Fitting a nanobody to a helical DUF1311 protein

A largely helical surface poses a chemical problem for a binder. Most of its backbone hydrogen bonds are already satisfied, so recognition falls to side chains, and here methionine, leucine and aromatic rings lie among polar and charged groups. A binder must cover the former without burying the latter unpaired. The target is a DUF1311 domain-containing protein from Alphaproteobacteria, possibly a single domain of it, and the binder is a nanobody of 114 residues.

Target: MIRKILAAALVAAPLSATSVLADADLGKEDSCKYQGQVMSAVQQARLDRVPQAQVEDTIRATSPDWPANFSNAIPQLTAHVYQMKRRDLKQYDLGEVFEAQCLENWEQIQTMKKNLADN

Starting nanobody: QVQLVETGGGLVQPGGSLRLSCTASGFPLSIFVNTWYRQAPGKQRELVAVIMPISGETNYTDSVRGRFTISRDNTKNMVYLQMNSLKPEDTAVYYCNVGSSDSWGQGTQVTVSS

The two are predicted to dock like this:
Amino acid sequence: MIRKILAAALVAAPLSATSVLADADLGKEDSCKYQGQVMSAVQQARLDRVPQAQVEDTIRATSPDWPANFSNAIPQLTAHVYQMKRRDLKQYDLGEVFEAQCLENWEQIQTMKKNLADN
Amino acid sequence: QVQLVETGGGLVQPGGSLRLSCTASGFPLSIFVNTWYRQAPGKQRELVAVIMPISGETNYTDSVRGRFTISRDNTKNMVYLQMNSLKPEDTAVYYCNVGSSDSWGQGTQVTVSS
């Protein structure tokens, strides 16, 4: 009886689906907004001449409003942004670019993610 | 304006491998969605693989899943498509795309034939 209840409760889609749905509950607008904000923070750190090795700690120390898992992108963004020419950084608003790319490609990417998960 | 260059195509036997490369001058690839498409003779262009900015998440169309791998090298400003276990139905011109659909390269021919 306990194993049947435990299996239904633990294996029941609500618990696992709730964790997946919590990650998927971020809608397109919020997910894309946060991705843009992370990039904007990295761009600002470079413009402020924060040493590259200190960027992630500097940004995390600001206690940003975005969900913590979005900060996992900071090292990759930092590596690229810190190799860009400073003139190019002043020419592009990278936060706006990231948000726009996310919004513009959202449905295609979600369709392909669904196909991957169904395999 | 934006110039994309695909390289690495060629003639290969079934079961063989090729690695395609895409590079751009004048702008960073890693802040845009990067996509590989292909077009076989007489068919519509179809999506093959995608890699996301920031997260680097990847996805594939079903016919290539498990055989092809998209990747990006941010320091070289390059996107790759590793193609393994090639089949005759993979024969096509392969294109990389950046962000909006207006950012196309000239393509690279892949021919899989015995």

Every structure here is computed, and every verdict on binding is inferred from those structures, not measured. Numbering is sequential along each chain, with no antibody scheme applied.

Initially, the nanobody's CDR1 loop lies against target His80, Met84, Val97 and Phe98, while CDR2 extends from target Leu77 to Met112 and Lys113. All changes are in the nanobody. Each mutant is built on and compared with the reference, the best design so far, and is set aside unless it replaces that design.

1. The first mutant combines F32L and G99I. In CDR1, Phe32 packs against target Val97 and Gln101; in CDR3, Gly99 grazes target Gln101 and Asn105. The bottom line is poorer predicted binding. No reliable binding arrangement emerges, so lost ring packing cannot be distinguished from a poor fit of the branched isoleucine.

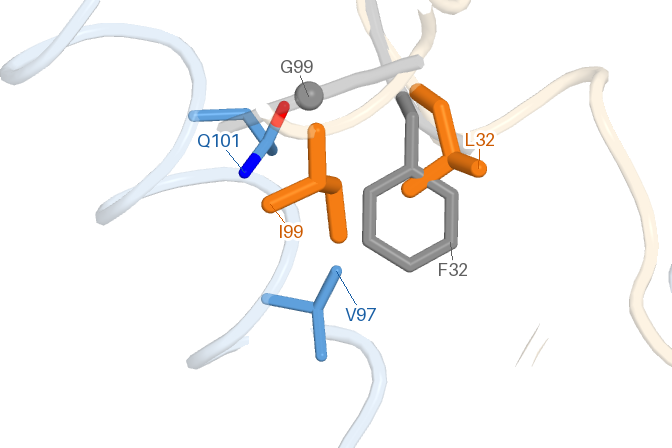
F32L and G99I laid onto the reference pose near target Val97 and Gln101, with old side chains gray, new ones orange and target residues blue. These views use one predicted model apiece and draw its polar contacts as dashes; some don't hold up in repeat predictions, and the text doesn't count them.

2. I31S and G99A alter Ile31, which rests on target Met39, Val97 and Phe98, and the lightly engaged Gly99. This mutant is predicted to bind far less avidly than the reference. Its position on the target is uncertain. Putting a small hydroxyl side chain against three hydrophobic residues is a plausible cause, although alanine may contribute.

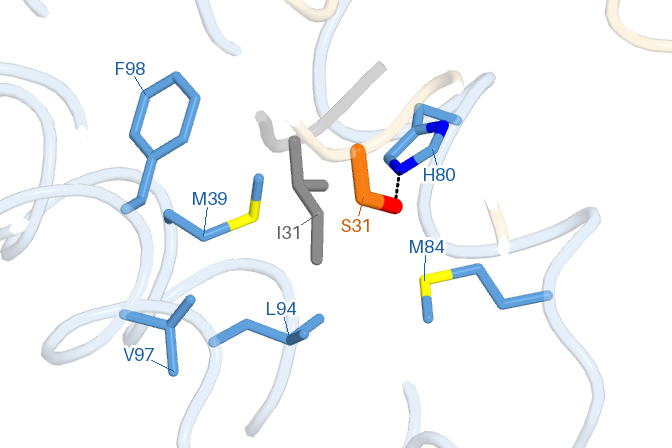
I31S with nearby target residues, including Met39, Val97 and Phe98.

3. N59L and G99Y involve Gly99 and the CDR2 residue Asn59, which touches target Met112 and hydrogen-bonds to its backbone. With both in place, the binder is predicted to far outperform the reference, and replaces it. Leu59 trades the hydrogen bond for packing on target Ile109, Met112 and Lys113, while Tyr99 lies against target Ala100 and Gln101. The pose shifts, giving binder Ile31 a backbone hydrogen bond to target Gln101 and bringing binder Phe32 onto target Tyr92. Broader packing probably helps, but neither change can claim the gain alone.

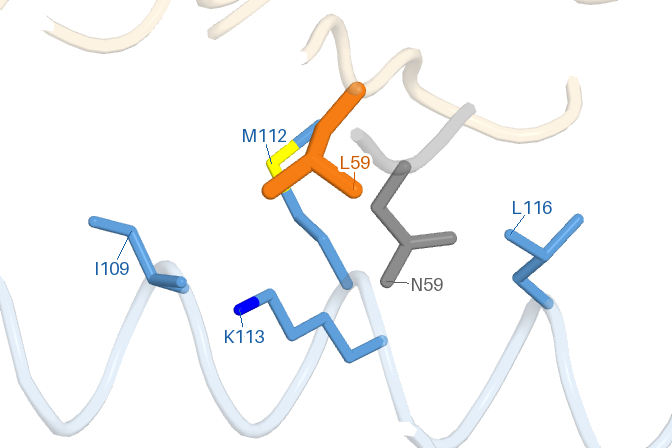
N59L beside target Ile109, Met112, Lys113 and Leu116.

4. V33I and I54V lengthen one side chain and shorten another. Val33 in CDR1 meets target Gln101 through packing and a backbone hydrogen bond; Ile54 in CDR2 touches target Gln76, Leu77, His80 and Phe98. The bottom line is improved predicted binding, and this mutant becomes the reference. Ile33 keeps its hold on Gln101 and reaches target Asn105, while Val54 gives up only Phe98. The pose shifts again, suggesting that the two size adjustments together let the loops sit better.

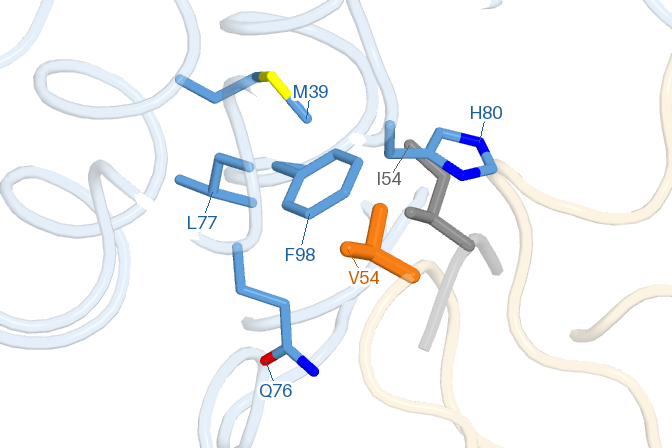
I54V beside target Gln76, Leu77, His80 and Phe98.

5. F27G removes a CDR1 ring that only brushes target Tyr92, and S101A removes a CDR3 hydroxyl with no steady partner. The mutant is predicted to bind more avidly than the reference, so both changes are kept. Neither new residue gains a contact, and binder Asp62 and Ser100 lose their interactions with target Asn119 and Glu104, respectively. The contacts do not explain the improvement; glycine may allow CDR1 a more favorable shape.

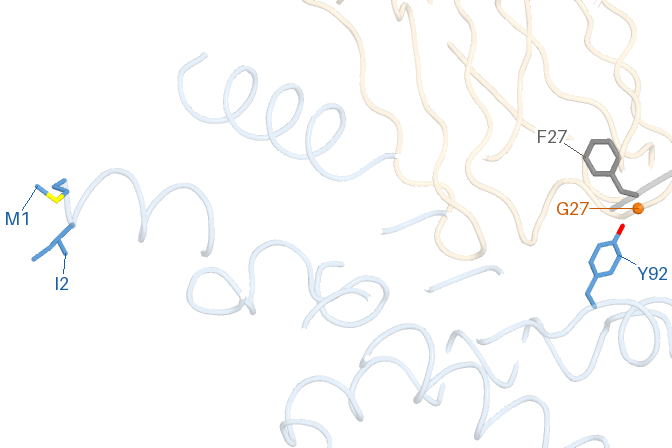
F27G with target Met1, Ile2 and Tyr92.

6. G27S and S30K alter Gly27, which skims target Tyr92, and Ser30, which hydrogen-bonds to target His80. With these in place, the binder is expected to fall far short of the reference. Neither new residue holds a steady contact. The pose shifts, and despite new packing elsewhere, binder Gly26 loses target Tyr92 and binder Ile31 loses target Tyr92 and Leu94. Lysine is probably too long to replace serine's short polar link, though the change at 27 may also disturb the loop.

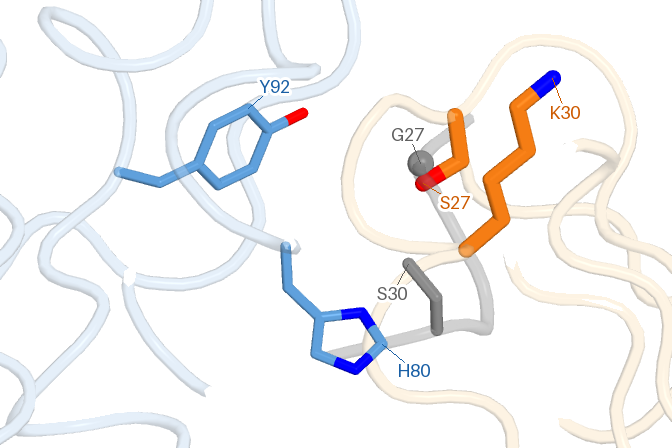
S30K and G27S near target His80 and Tyr92.

7. S30A deletes the hydroxyl that bonds to target His80, while L59Y enlarges the leucine lying on target Met112 and Lys113. The bottom line is much poorer predicted binding. Tyr59 keeps those partners and adds target Leu116, but Ala30 has no steady contact. The missing hydrogen bond is a likely cost, although added contact does not prove that the ring fits comfortably.

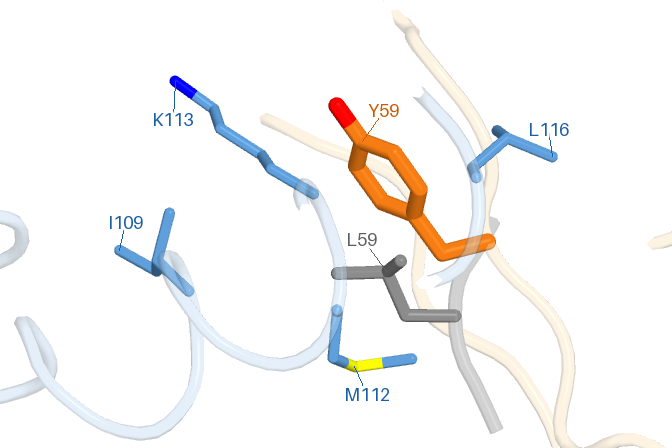
L59Y beside target Ile109, Met112, Lys113 and Leu116.

8. V54I and L59N restore two starting residues. Val54 touches target Gln76, Leu77 and His80, and Leu59 covers target Met112 and Lys113. This mutant is expected to bind less avidly than the reference. Ile54 regains target Phe98, but Asn59 touches only Met112. As the pose shifts, binder Met52 gains Met112 and framework Leu47 loses it. A short amide may cover this patch less well than leucine, though the two reversions are not separated.

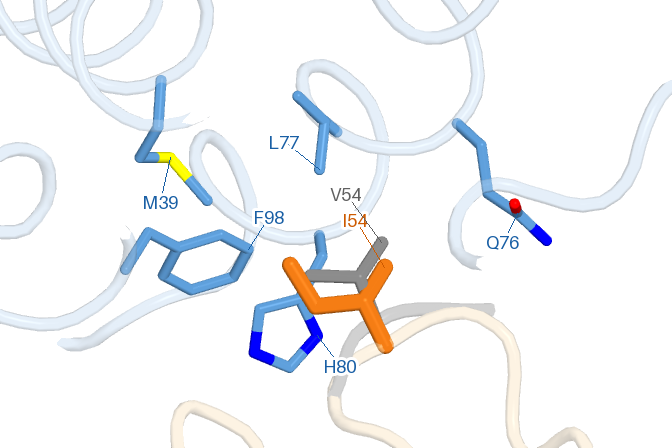
V54I beside target Gln76, Leu77, His80 and Phe98.

9. I31Y and V50I enlarge two residues. Ile31 now packs among target Met84, Tyr92 and Leu94, with its backbone bonded to target Gln101; Val50 in CDR2 touches target Met112. With both in place, the binder is predicted to underperform the reference by a wide margin. No dependable pose is found. Crowding is plausible at either position, especially where a rigid ring replaces isoleucine.

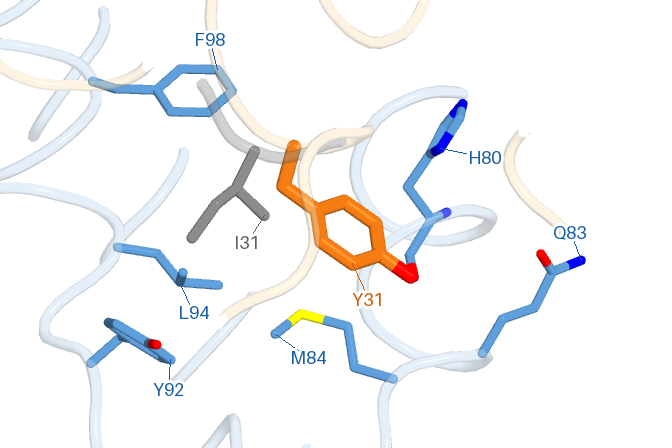
I31Y with nearby target residues, including Met84, Tyr92 and Leu94.

10. I33A and Y99L shrink neighbors on the same helix. Ile33 packs on target Gln101 and Asn105; Tyr99 packs on target Ala100 and Gln101 and makes a backbone hydrogen bond with Asn105. The bottom line is far weaker predicted binding. Ala33 retains only its backbone bond to Gln101, and Leu99 touches Gln101 alone. Polar side chains have carbon stems that can be packed against, and this pair probably leaves too much of them uncovered.

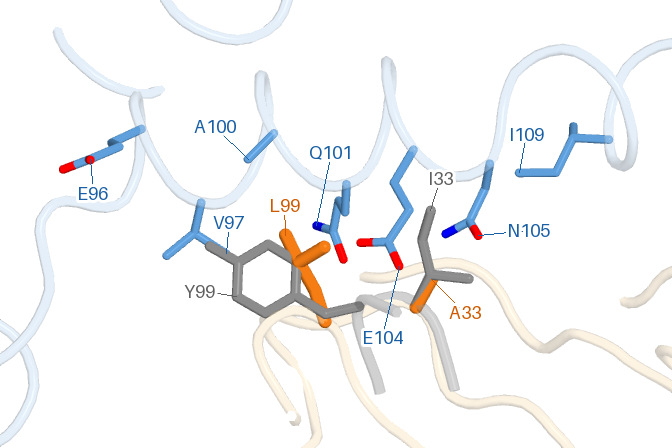
Y99L and I33A with nearby target residues, including Ala100, Gln101 and Asn105.

11. F32L and V54I alter Phe32, which lies on target Tyr92 and Val97, and Val54, beside target Gln76, Leu77 and His80. The mutant is predicted to bind less avidly than the reference. Leu32 merely grazes target Val97 and Gln101, while Ile54 exchanges Leu77 for target Phe98. Binder Pro28 also loses target Asp88, and binder Ile31 loses Tyr92. The ring at 32 may help seat CDR1, which would fit the first mutant too.

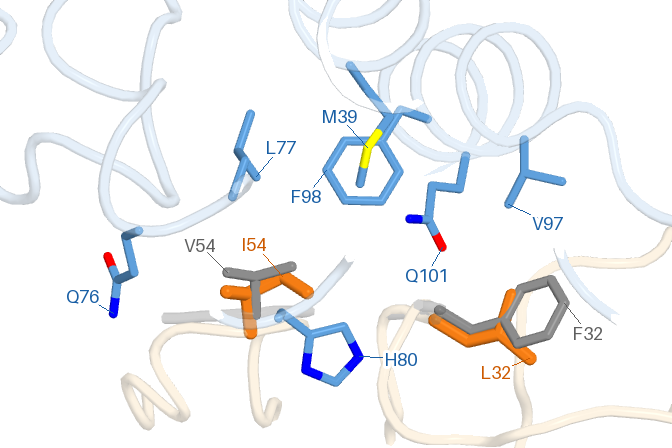
V54I and F32L with nearby target residues, including Leu77, Val97 and Phe98.

12. F32K replaces the ring on target Tyr92 and Val97, and S100G removes a CDR3 side chain that scarcely touches target Glu104. With these in place, the binder is expected to do far worse than the reference. The model cannot place it with confidence. A charge is probably costly on that hydrophobic patch, and glycine may loosen CDR3.

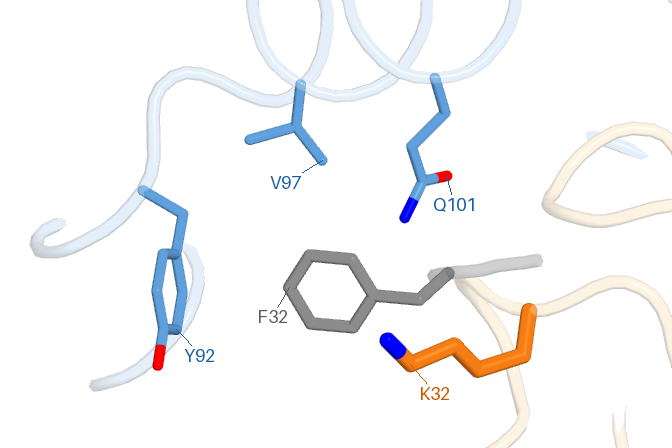
F32K near target Tyr92, Val97 and Gln101.

13. G26Q and I31L alter Gly26 in CDR1, whose backbone hydrogen-bonds to target Tyr92, and Ile31, set among target Met84, Tyr92 and Leu94. The bottom line is poorer predicted binding. Gln26 has no steady partner, and Leu31 keeps its other contacts but loses Tyr92. Both changes thus withdraw from the same ring. Leucine and isoleucine are isomers, so branching may matter as well as hydrophobicity.

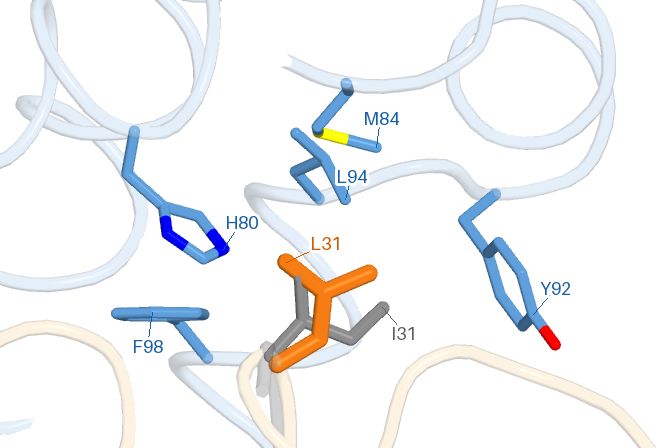
I31L with nearby target residues, including Met84, Tyr92 and Leu94.

14. G26S and P53A involve Gly26, bonded to target Tyr92, and Pro53 in CDR2, which rests on target Phe98. This mutant is expected to bind about as well as the reference, which stays. Ser26 only brushes Tyr92, while Ala53 still packs on Phe98. Apparently neither the hydrogen bond at 26 nor the proline ring is indispensable when the replacements are small.

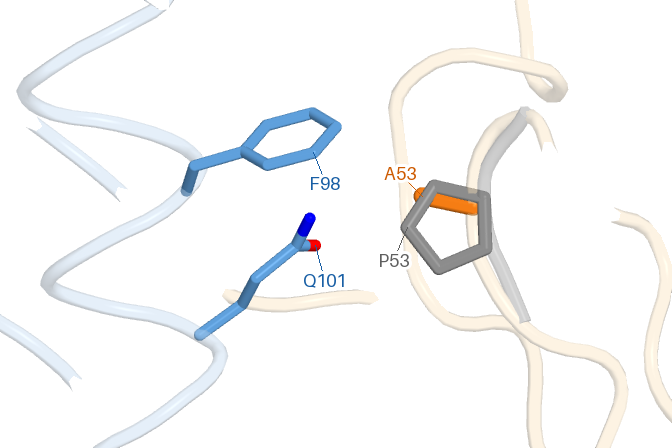
P53A beside target Phe98 and Gln101.

15. G26R and P53V revisit the same contacts with target Tyr92 and Phe98. With this pair in place, the binder is predicted to trail the reference by far. No credible pose results. Given that serine and alanine are tolerated, the long, charged arginine or the branched valine may be too bulky.

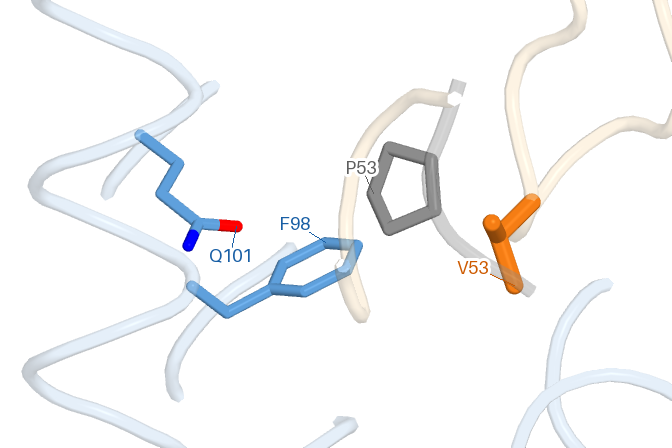
P53V beside target Phe98 and Gln101.

16. P53V and L59F alter Pro53, on target Phe98, and Leu59, on target Met112 and Lys113. The bottom line is much weaker predicted binding. Again the binder has no dependable placement. Valine at 53 is shared with the previous mutant, which suggests that branching there is unwelcome. However, both mutants with a ring at 59 also fare badly, so phenylalanine may contribute.

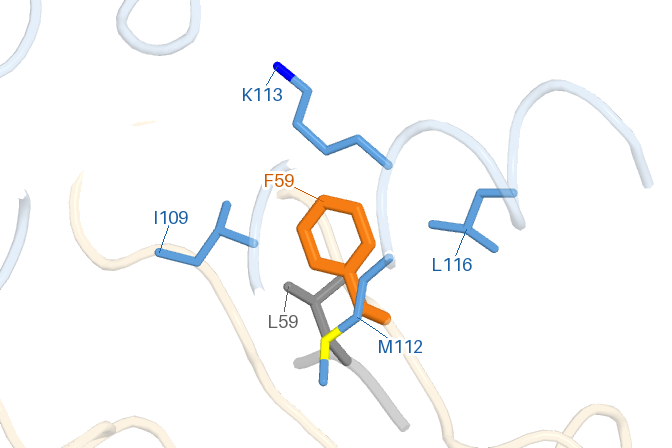
L59F beside target Ile109, Met112, Lys113 and Leu116.

17. P28I and L59N replace Pro28 in CDR1, packed on target Asp88 and Tyr92, and Leu59, on target Met112 and Lys113. The mutant is predicted to bind less avidly than the reference. Ile28 keeps its packing and adds a backbone hydrogen bond to Tyr92, but binder Gly26 and Ser30 lose their bonds to Tyr92 and target His80. Asn59 again misses Lys113, and binder Leu47 loses target Gln108. These losses seem to outweigh the gains, which include binder Val54 reaching target Phe98.

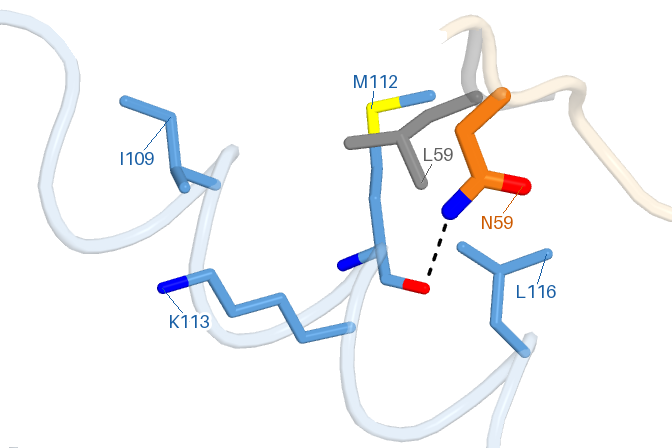
L59N beside target Ile109, Met112, Lys113 and Leu116.

18. I31K and S100G alter Ile31, among target Met84, Tyr92 and Leu94, and Ser100, barely touching target Glu104. With both in place, the binder is expected to fall well below the reference, a large loss. Its pose is unresolved. Burying a charge in that cluster is a likely penalty, but S100G also appears in mutant 12 and could contribute to both results.

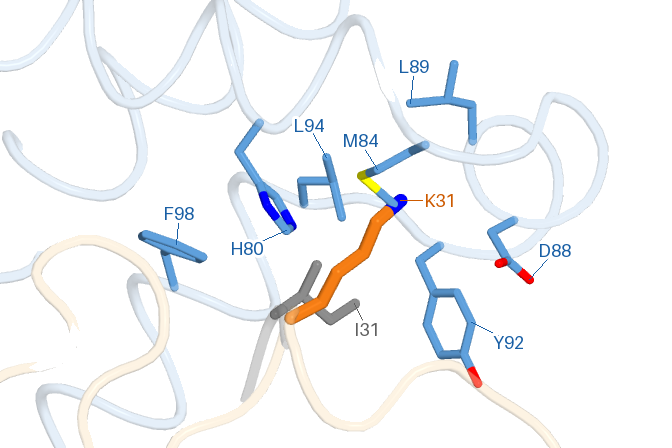
I31K laid onto the reference pose near target residues including Met84, Tyr92 and Leu94.

19. S55T and S100T each add a methyl group. Ser55 in CDR2 grazes target Ala17, Thr18 and Gln76, and Ser100 grazes target Glu104. The bottom line is essentially unaffected predicted binding, and the reference stays. Thr55 packs on Gln76, while Thr100 has no steady contact. Both positions seem peripheral enough to accept a conservative change.

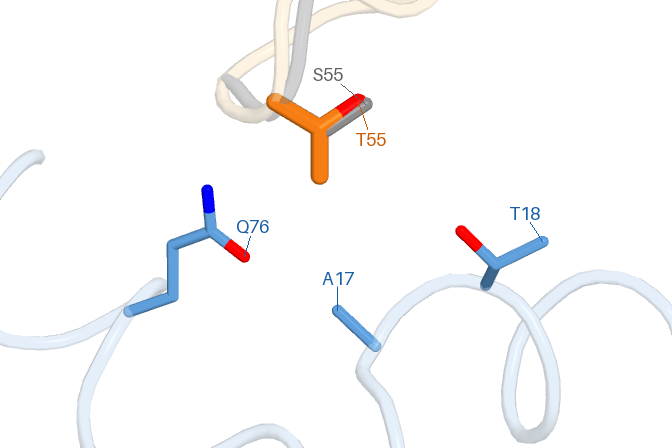
S55T near target Ala17, Thr18 and Gln76.

The best design is mutant 5, carrying F27G, V33I, I54V, N59L, G99Y and S101A. Its interface is modelled with confidence, and it is predicted to bind far better than the starting nanobody.

Final nanobody: QVQLVETGGGLVQPGGSLRLSCTASGGPLSIFINTWYRQAPGKQRELVAVIMPVSGETLYTDSVRGRFTISRDNTKNMVYLQMNSLKPEDTAVYYCNVYSADSWGQGTQVTVSS

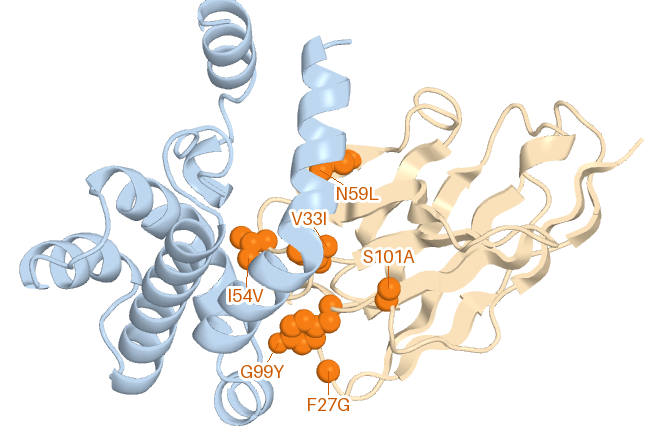
The final complex, with the target pale blue, the binder pale orange and side chains that differ from the start as orange spheres.

For this target, the predictions favor closely fitted hydrophobic packing supported by hydrogen bonds, though paired changes leave each position's share uncertain. In CDR1, they favor Ile31 and Phe32 against the patch formed by target Met84, Tyr92, Leu94 and Val97, a short hydroxyl at 30 for target His80, proline at 28 and glycine at 27. Binder Ile33 and Tyr99 suit the helix face around target Gln101 and Asn105. In CDR2, they favor proline or alanine at 53 against target Phe98, valine at 54 beside target Leu77, and leucine at 59 over target Met112 and Lys113. Binder Leu47, Val50 and Met52 complete the packing around target Ile109 and Met112, while binder Tyr37 hydrogen-bonds to target Gln108 and binder Glu57 forms a salt bridge with Lys113.

The predictions argue against lysine at binder positions 30 to 32, rings at 31 or 59, long side chains at 26, valine at 53, and shrinking 33 and 99 together. Glycine at 100 remains suspect, whereas threonine at 55 and 100 appears acceptable.